Biochemist: The target is a cupin domain-containing protein from Erwinia tracheiphila: MKIPMSEINLSLDGIKMLVPMLGLEKLGTNIGVSKFSVDKNTCTPVDVHDDHEIWFIHEGEGLLTLDGEDKIARMGDFLYFKPNSKHTILNTSSSQLCIISIWWINA

The starting nanobody, numbered sequentially like the target, is: QVQLVESGGGLVQVGGSLRLSCVVSGSQVHLFSMGWYRQAPGKRREMVADISSGDVAFYAGSVKGRFTISRDNAKKTSYLQMNNVKPEDTGVYYCRLRGAFTYWGQGTQVTVSS

Co-folded model of the target and the binder:
Amino acid sequence: MKIPMSEINLSLDGIKMLVPMLGLEKLGTNIGVSKFSVDKNTCTPVDVHDDHEIWFIHEGEGLLTLDGEDKIARMGDFLYFKPNSKHTILNTSSSQLCIISIWWINA
Amino acid sequence: QVQLVESGGGLVQVGGSLRLSCVVSGSQVHLFSMGWYRQAPGKRREMVADISSGDVAFYAGSVKGRFTISRDNAKKTSYLQMNNVKPEDTGVYYCRLRGAFTYWGQGTQVTVSS
């Protein structure tokens, strides 16, 4: 069964976001899930939170800055962000950068 | 555009109660998790409570049983009821909205005095 997704109209310029239309906690988990796409020459906001987070690079590539260190992230990569890490990615390609995000909070 | 505005902070006596509110501007707020975080001087911002879009609440161990988070989607508001407050509850309280990215309010000061 597909999880219903909604496009968020609160998007940043050059970023399109999809989030579940239902709380996934109703399925017995406290995991958050989103998909977002990043236009060429667009950078995501610098994000910092105590969530554990995984990004899967579904399509494209970009320059990840993680706690001030730059590295290339490519299609097929899984990226883990430990709590309170500073992370952002710049789409350095000529096509869309598409990322699936999974995050959770340990209480 | 998303904006988060906290209110309800102030001075409270040890063992007392205080209620914080966060009003969120923007559409589709009901699809986001909403939370409260706090930061004491010289420390990292830490989770206090989080409430999912499905109204499932999670708490830090240090506040469990004393604090209650709730949300009113019609008013686009989250609430943090702080009961039996302790000196270690002193700090700046930030509301959080979480979707693909994290949105933070400007914070409201809570000071617990003996």
């Amino acid at each position: 069964m597909k999880i219903p997704m909604s496009e968020i109209n609160l998007s940043l310029d050059g970023i399109k976001m999809l989030v579940p239309m239902l709380g996934l906690e109703k399925l017995g988990t406290n995991i958050g899930v989103s998909k977002f796409s990043v236009d060429k020459n667009t950078c995501t906001p610098v994000d910092v939170h105590d969530d554990h987070e995984i990004w899967f690079i579904h399509e494209g590539e970009g320059l990840l800055t993680l706690d001030g260190e730059d590295k290339i992230a490519r299609m097929g990569d899984f990226l883990y962000f430990k709590p309170n890490s500073k992370h952002t990615i710049l789409n350095t390609s000529s096509s869309q950068l598409c990322i699936i995000s999974i995050w959770w909070i340990n209480a | 555009q998303v904006q988060l505005v906290e209110s309800g902070g102030g001075l409270v006596q040890v063992g007392g109660s205080l209620r914080l509110s966060c009003v969120v501007s923007g559409s589709q707020v009901h699809l986001f998790s909403m939370g409260w975080y706090r930061q004491a001087p010289g420390k990292r911002r830490e989770m206090v409570a989080d409430i999912s879009s499905g109204d499932v609440a999670f708490y830090a161990g240090s506040v469990k049983g004393r604090f209650t988070i709730s949300r009113d989607n019609a008013k686009k508001t989250s609430y943090l009821q702080m009961n039996n407050v302790k000196p270690e509850d002193t700090g700046v309280y930030y509301c959080r909205l979480r979707g693909a990215f994290t949105y933070w309010g400007q914070g409201t000061q809570v000071t617990v005095s003996s």

Structural biologist: Every structure and outcome here is computed rather than measured.

Biochemist: What does S33L+S52Y do?

Structural biologist: It ranks worse than the start. In CDR1, Ser33 grazes the target's Trp103, while Ser52 in CDR2 hydrogen-bonds to its Glu25. Larger side chains may crowd either site, but the variant's placement is too uncertain to tell.

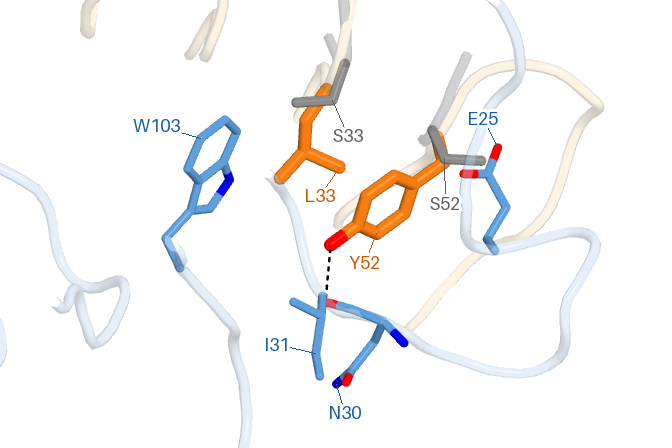
S52Y and S33L near target Glu25 and Trp103, with old side chains gray, new ones orange and target residues blue. In every panel, a dashed line is a polar contact in that particular model; only those that persist from model to model count as bonds in the text.

Biochemist: And S27R+Y59K?

Structural biologist: Predicted affinity hardly moves. Ser27 in CDR1 only brushes the target's Asn9 and Leu10, and Tyr59 in CDR2 has no stable contact. Neither new positive side chain finds a lasting partner.

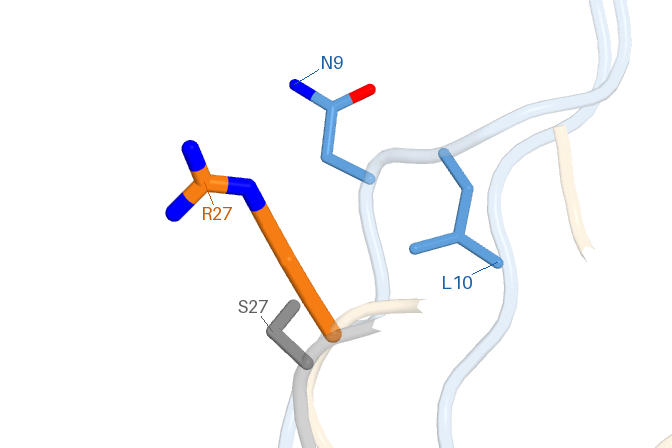
S27R with target Asn9 and Leu10.

Biochemist: How does L31T+R96H fare?

Structural biologist: It is expected to be a weaker binder. Leu31 rests against the target's Val19 and Met21, and Arg96 in CDR3 pairs with its Asp51. Threonine offers less hydrophobic surface and histidine is mostly neutral, but without a reliable model I can blame neither.

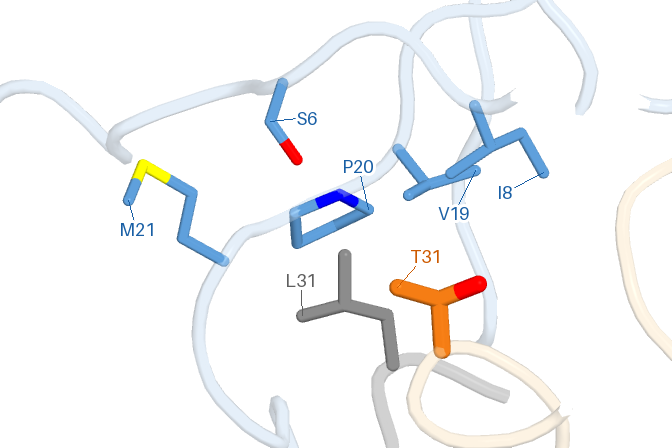
L31T with target Ile8, Val19 and Met21.

Biochemist: What about F58S+R96K?

Structural biologist: It ranks about level. Lys96 keeps the positive charge, forming salt bridges with the target's Asp50 and Asp51. In CDR2, Ser58 loses phenylalanine's contact with target Asn30. The effects may cancel, or both may be small.

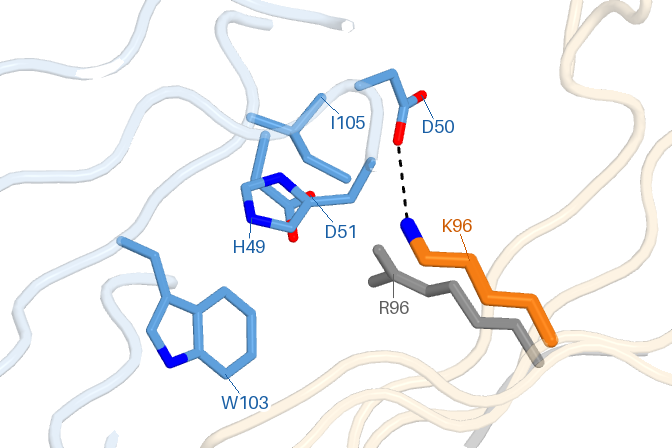
R96K with target Asp50 and Asp51.

Biochemist: And S53N+F101S?

Structural biologist: Predicted affinity falls sharply, and the complex cannot be modelled with confidence. Phe101 in CDR3 sits among the target's Ile15, Met17, Phe36, Thr44 and Pro45, a largely hydrophobic pocket that serine could not fill. That is the likelier cause, since Ser53 only skims target Leu22 and Gly23.

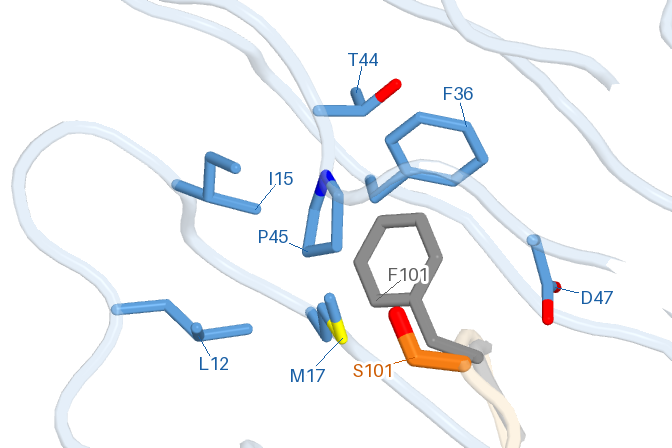
F101S with target Ile15, Met17, Phe36, Thr44 and Pro45.

Biochemist: What happens with S27M+G99S?

Structural biologist: The ranking is essentially unchanged. Met27 now lies against the target's Leu10, while Ser99, like the glycine, makes only glancing contact. Meanwhile the binder's Val2 leaves Leu10 and its Gln28 loses hydrogen bonds, so contacts seem merely to be traded.

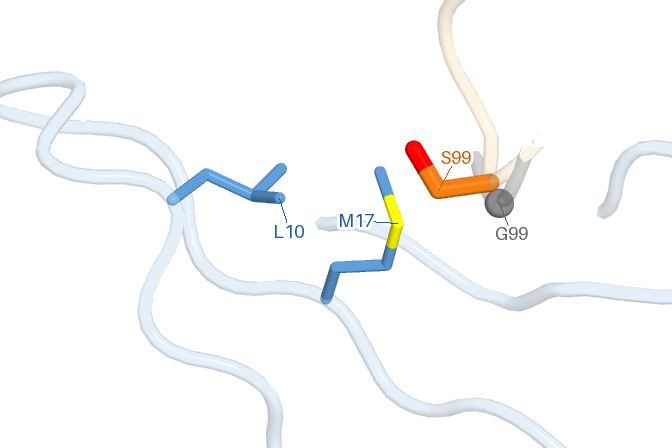
G99S with target Leu10 and Met17.

Biochemist: How about Q28Y+F101V?

Structural biologist: This is predicted to weaken binding. Gln28 hydrogen-bonds to the target's Ser6 and the backbone of Glu7 and Asn9, which tyrosine is unlikely to reproduce. Valine is hydrophobic but probably too small for Phe101's pocket. No dependable arrangement emerges to separate these explanations.

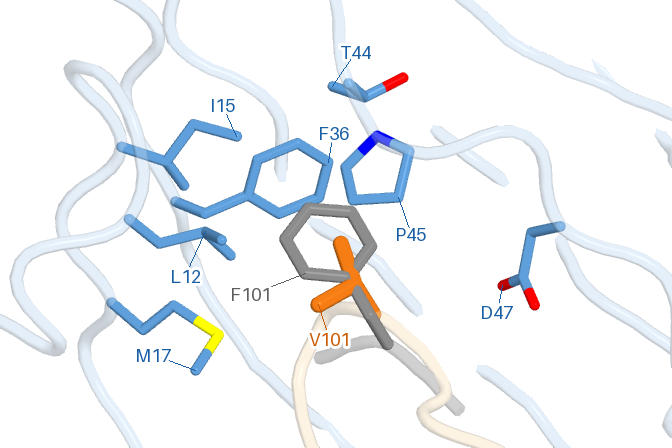
F101V with target Ile15, Met17 and Phe36.

Biochemist: And L31M+T102Q?

Structural biologist: It ranks far worse, with no trustworthy placement. Methionine may fit the target's Val19 and Met21 less well than branched leucine, and glutamine may be too long to copy Thr102's hydrogen bond to target Asp47. Either could be responsible.

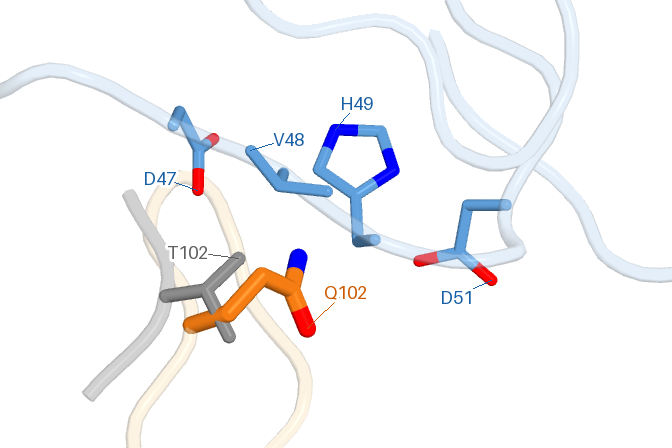
T102Q with target Asp47 and His49.

Biochemist: What does D50H+F58I do?

Structural biologist: Predicted affinity rises. In CDR2, His50 contacts the target's Ile105 as aspartate did, but removes a negative charge beside that hydrophobic residue. Ile58 meets target Ala107, whereas phenylalanine met Asn30. Both plausibly suit this nonpolar patch, and both carry forward in the best design so far.

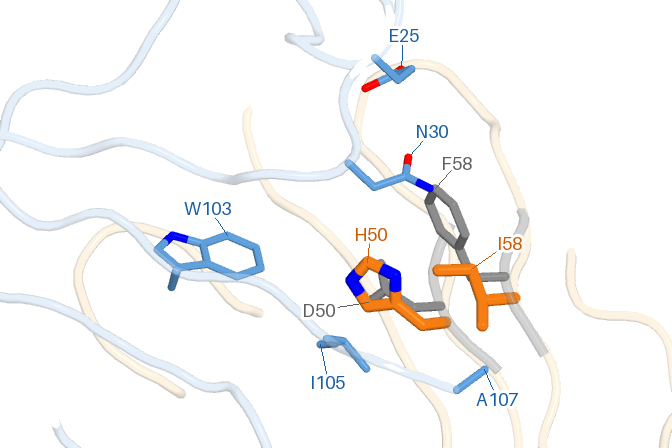
F58I and D50H with target Asn30, Ile105 and Ala107.

Biochemist: On that background, what about S27L+T102P?

Structural biologist: It ranks worse. Thr102 hydrogen-bonds to the target's Asp47 through both side chain and backbone. Proline still touches Asp47 but lacks the hydroxyl and backbone NH, which probably matters. Leu27 finds no partner, and the binder's Gln28 loses its bonds to the target backbone.

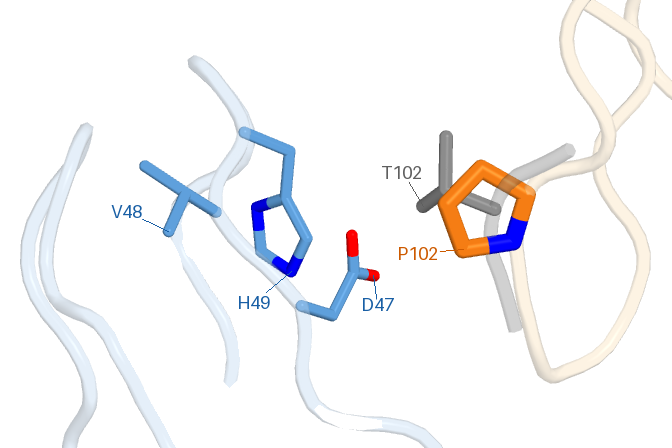
T102P with target Asp47 and Val48.

Biochemist: And S33G+R96P?

Structural biologist: A weaker binder is expected. Pro96 gives up arginine's salt bridges to the target's Asp50 and Asp51, and Gly33 loses a faint contact with its Trp103. Proline and glycine can also unsettle a fold, so the lost charge need not be the cause.

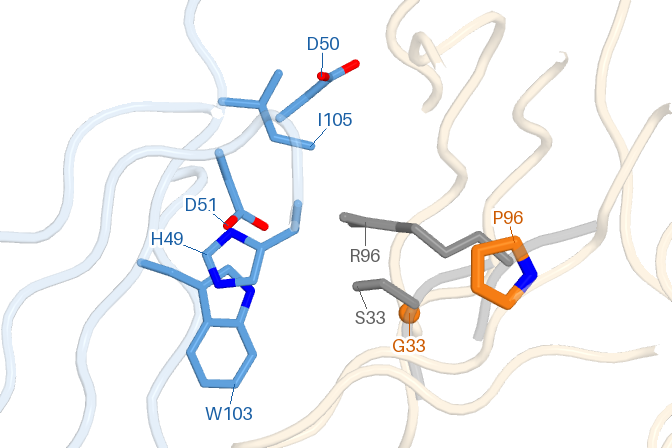
R96P and S33G with target Asp50, Asp51 and Trp103.

Biochemist: How does G54A+V56I compare?

Structural biologist: It comes out about even. In CDR2, Ala54 trades glycine's backbone hydrogen bond to the target's Glu25 for contact with Gly23 and Lys26. Ile56 leans on Glu25 just as valine did.

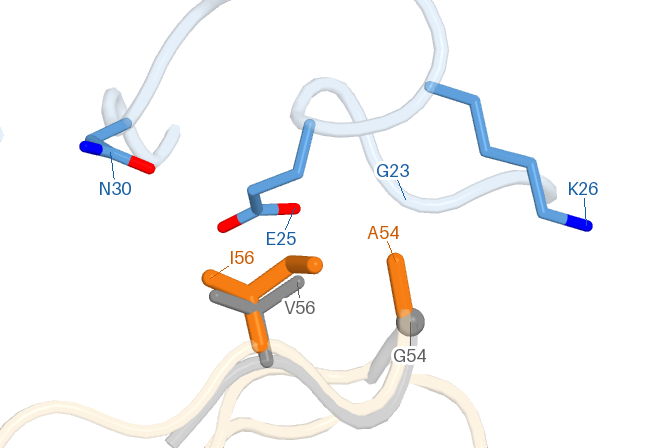
G54A and V56I with target Gly23, Glu25 and Lys26.

Biochemist: What about I58V+R98G?

Structural biologist: Predicted affinity falls. Arg98 in CDR3 forms salt bridges with the target's Asp51 and Glu53 and lies against its Trp103, all of which glycine forfeits. Val58 still reaches target Ala107, so the arginine is the likelier loss.

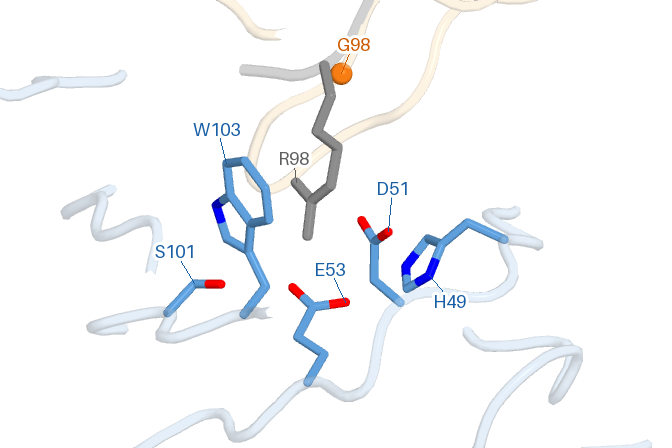
R98G with target Asp51, Glu53 and Trp103.

Biochemist: And S33T+R98E?

Structural biologist: That ranks worse. Glu98 hydrogen-bonds to the target's Trp103, but replaces the salt bridges with a negative charge near its Asp51, where repulsion is likely. Thr33 has no persistent contact.

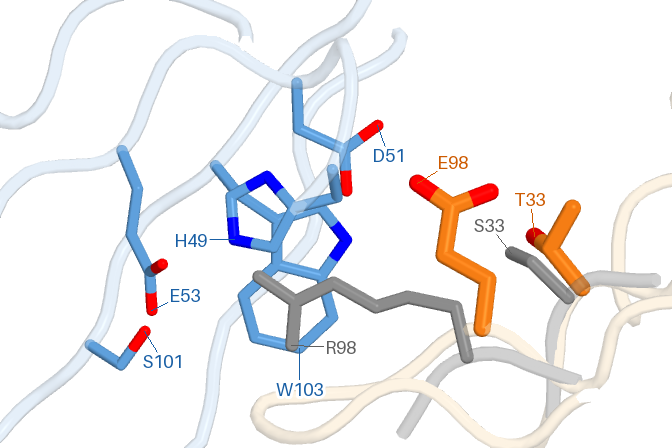
R98E and S33T with target Asp51, Glu53 and Trp103.

Biochemist: What does F32N+R98I give?

Structural biologist: It is predicted to weaken binding. Ile98 only grazes the target's Asp51 and Trp103, and cannot pair with acids. In CDR1, polar Asn32 loses phenylalanine's hydrophobic contacts with target Ile8 and Leu10. Both changes could contribute.

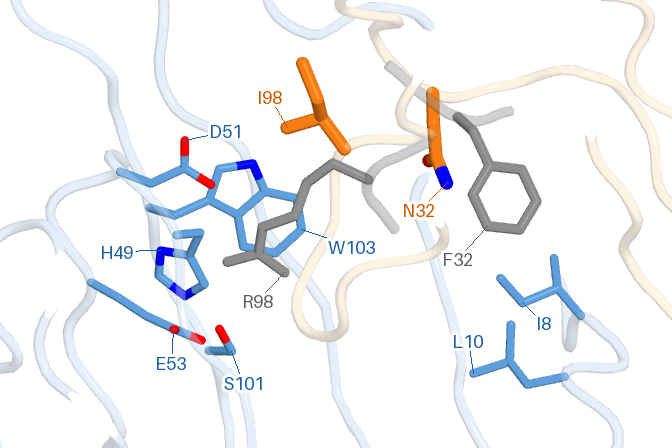
R98I and F32N with target Ile8, Leu10, Asp51 and Trp103.

Biochemist: How about S53E+A100Y?

Structural biologist: Predicted affinity drops steeply. Ala100 in CDR3 tucks against the target's Met17, perhaps leaving no room for tyrosine, and Glu53 would bring a like charge toward target Glu25. The model is too uncertain to confirm either.

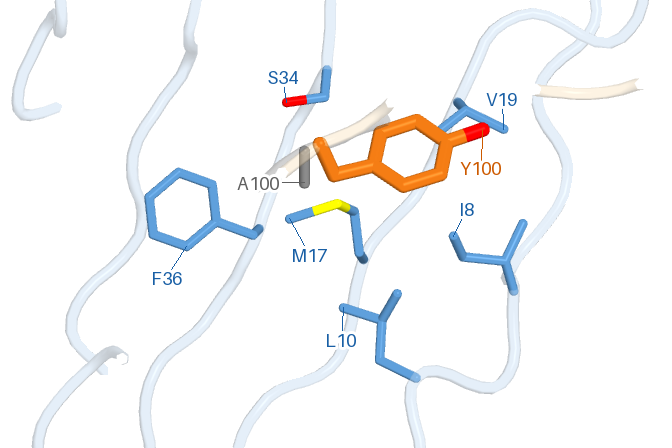
A100Y with target Met17, Val19 and Phe36.

Biochemist: And F32L+V56M?

Structural biologist: It ranks far better. Leu32 keeps the target's Ile8 and exchanges Leu10 for Val19, while the longer Met56 keeps Glu25 and adds Asn30. The binder's Leu31 also gains Ile8, and its Ser33 and Gly99 engage target Trp103. That suggests a snugger fit, though Gln28 loses bonds to the target backbone and neither change can be credited alone. This becomes the best design so far.

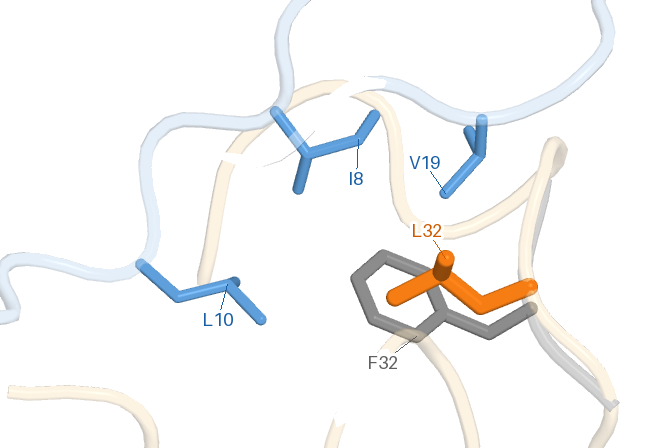
F32L with target Ile8, Leu10 and Val19.

Biochemist: From there, what does D55G+R96I do?

Structural biologist: It is expected to be a stronger binder, so both changes stay. Ile96 makes no lasting target contact, giving up the salt bridge to Asp51. However, framework Arg44 now pairs with the target's Asp50, and framework Tyr37 meets its His49. Gly55, like aspartate, only brushes target Glu25, but may relieve repulsion. The contacts do not settle which change helps.

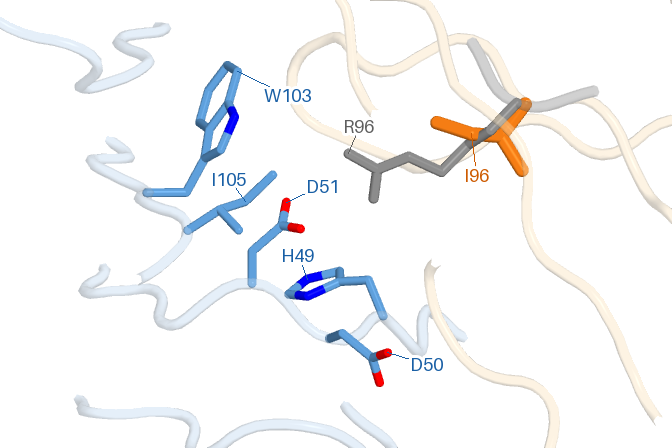
R96I with target His49, Asp50 and Asp51.

Biochemist: Which design is best overall?

Structural biologist: That last variant, carrying F32L+D50H+D55G+V56M+F58I+R96I. It ranks far better than the start and has a confidently predicted interface: QVQLVESGGGLVQVGGSLRLSCVVSGSQVHLLSMGWYRQAPGKRREMVAHISSGGMAIYAGSVKGRFTISRDNAKKTSYLQMNNVKPEDTGVYYCILRGAFTYWGQGTQVTVSS

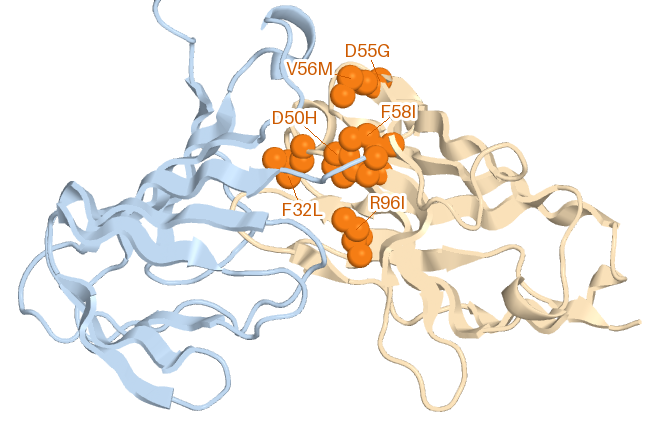
The final complex, with the target pale blue, the binder pale orange and side chains that differ from the start as orange spheres.

Biochemist: So what does this target want from a binder?

Structural biologist: The changes come in pairs, so single positions are inferences. In CDR3, the predictions favor a large hydrophobic group, Phe101, in the pocket around the target's Ile15, Met17 and Phe36, with small Ala100 beside it. They favor positive Arg98 facing target Asp51 and Glu53, and Thr102 donating hydrogen bonds to target Asp47. The charge at binder position 96 appears dispensable.

In CDR1, they favor leucines at 31 and 32 against the target's Ile8, Val19 and Met21. In CDR2, they favor small Ser52 bonding to target Glu25, Met56 reaching Asn30, and His50 and Ile58 covering the Ile105 and Ala107 patch.

They disfavor shrinking Phe101, replacing Arg98, adding bulk at 100, proline at 96 or 102, and acidic side chains facing the target's own acids.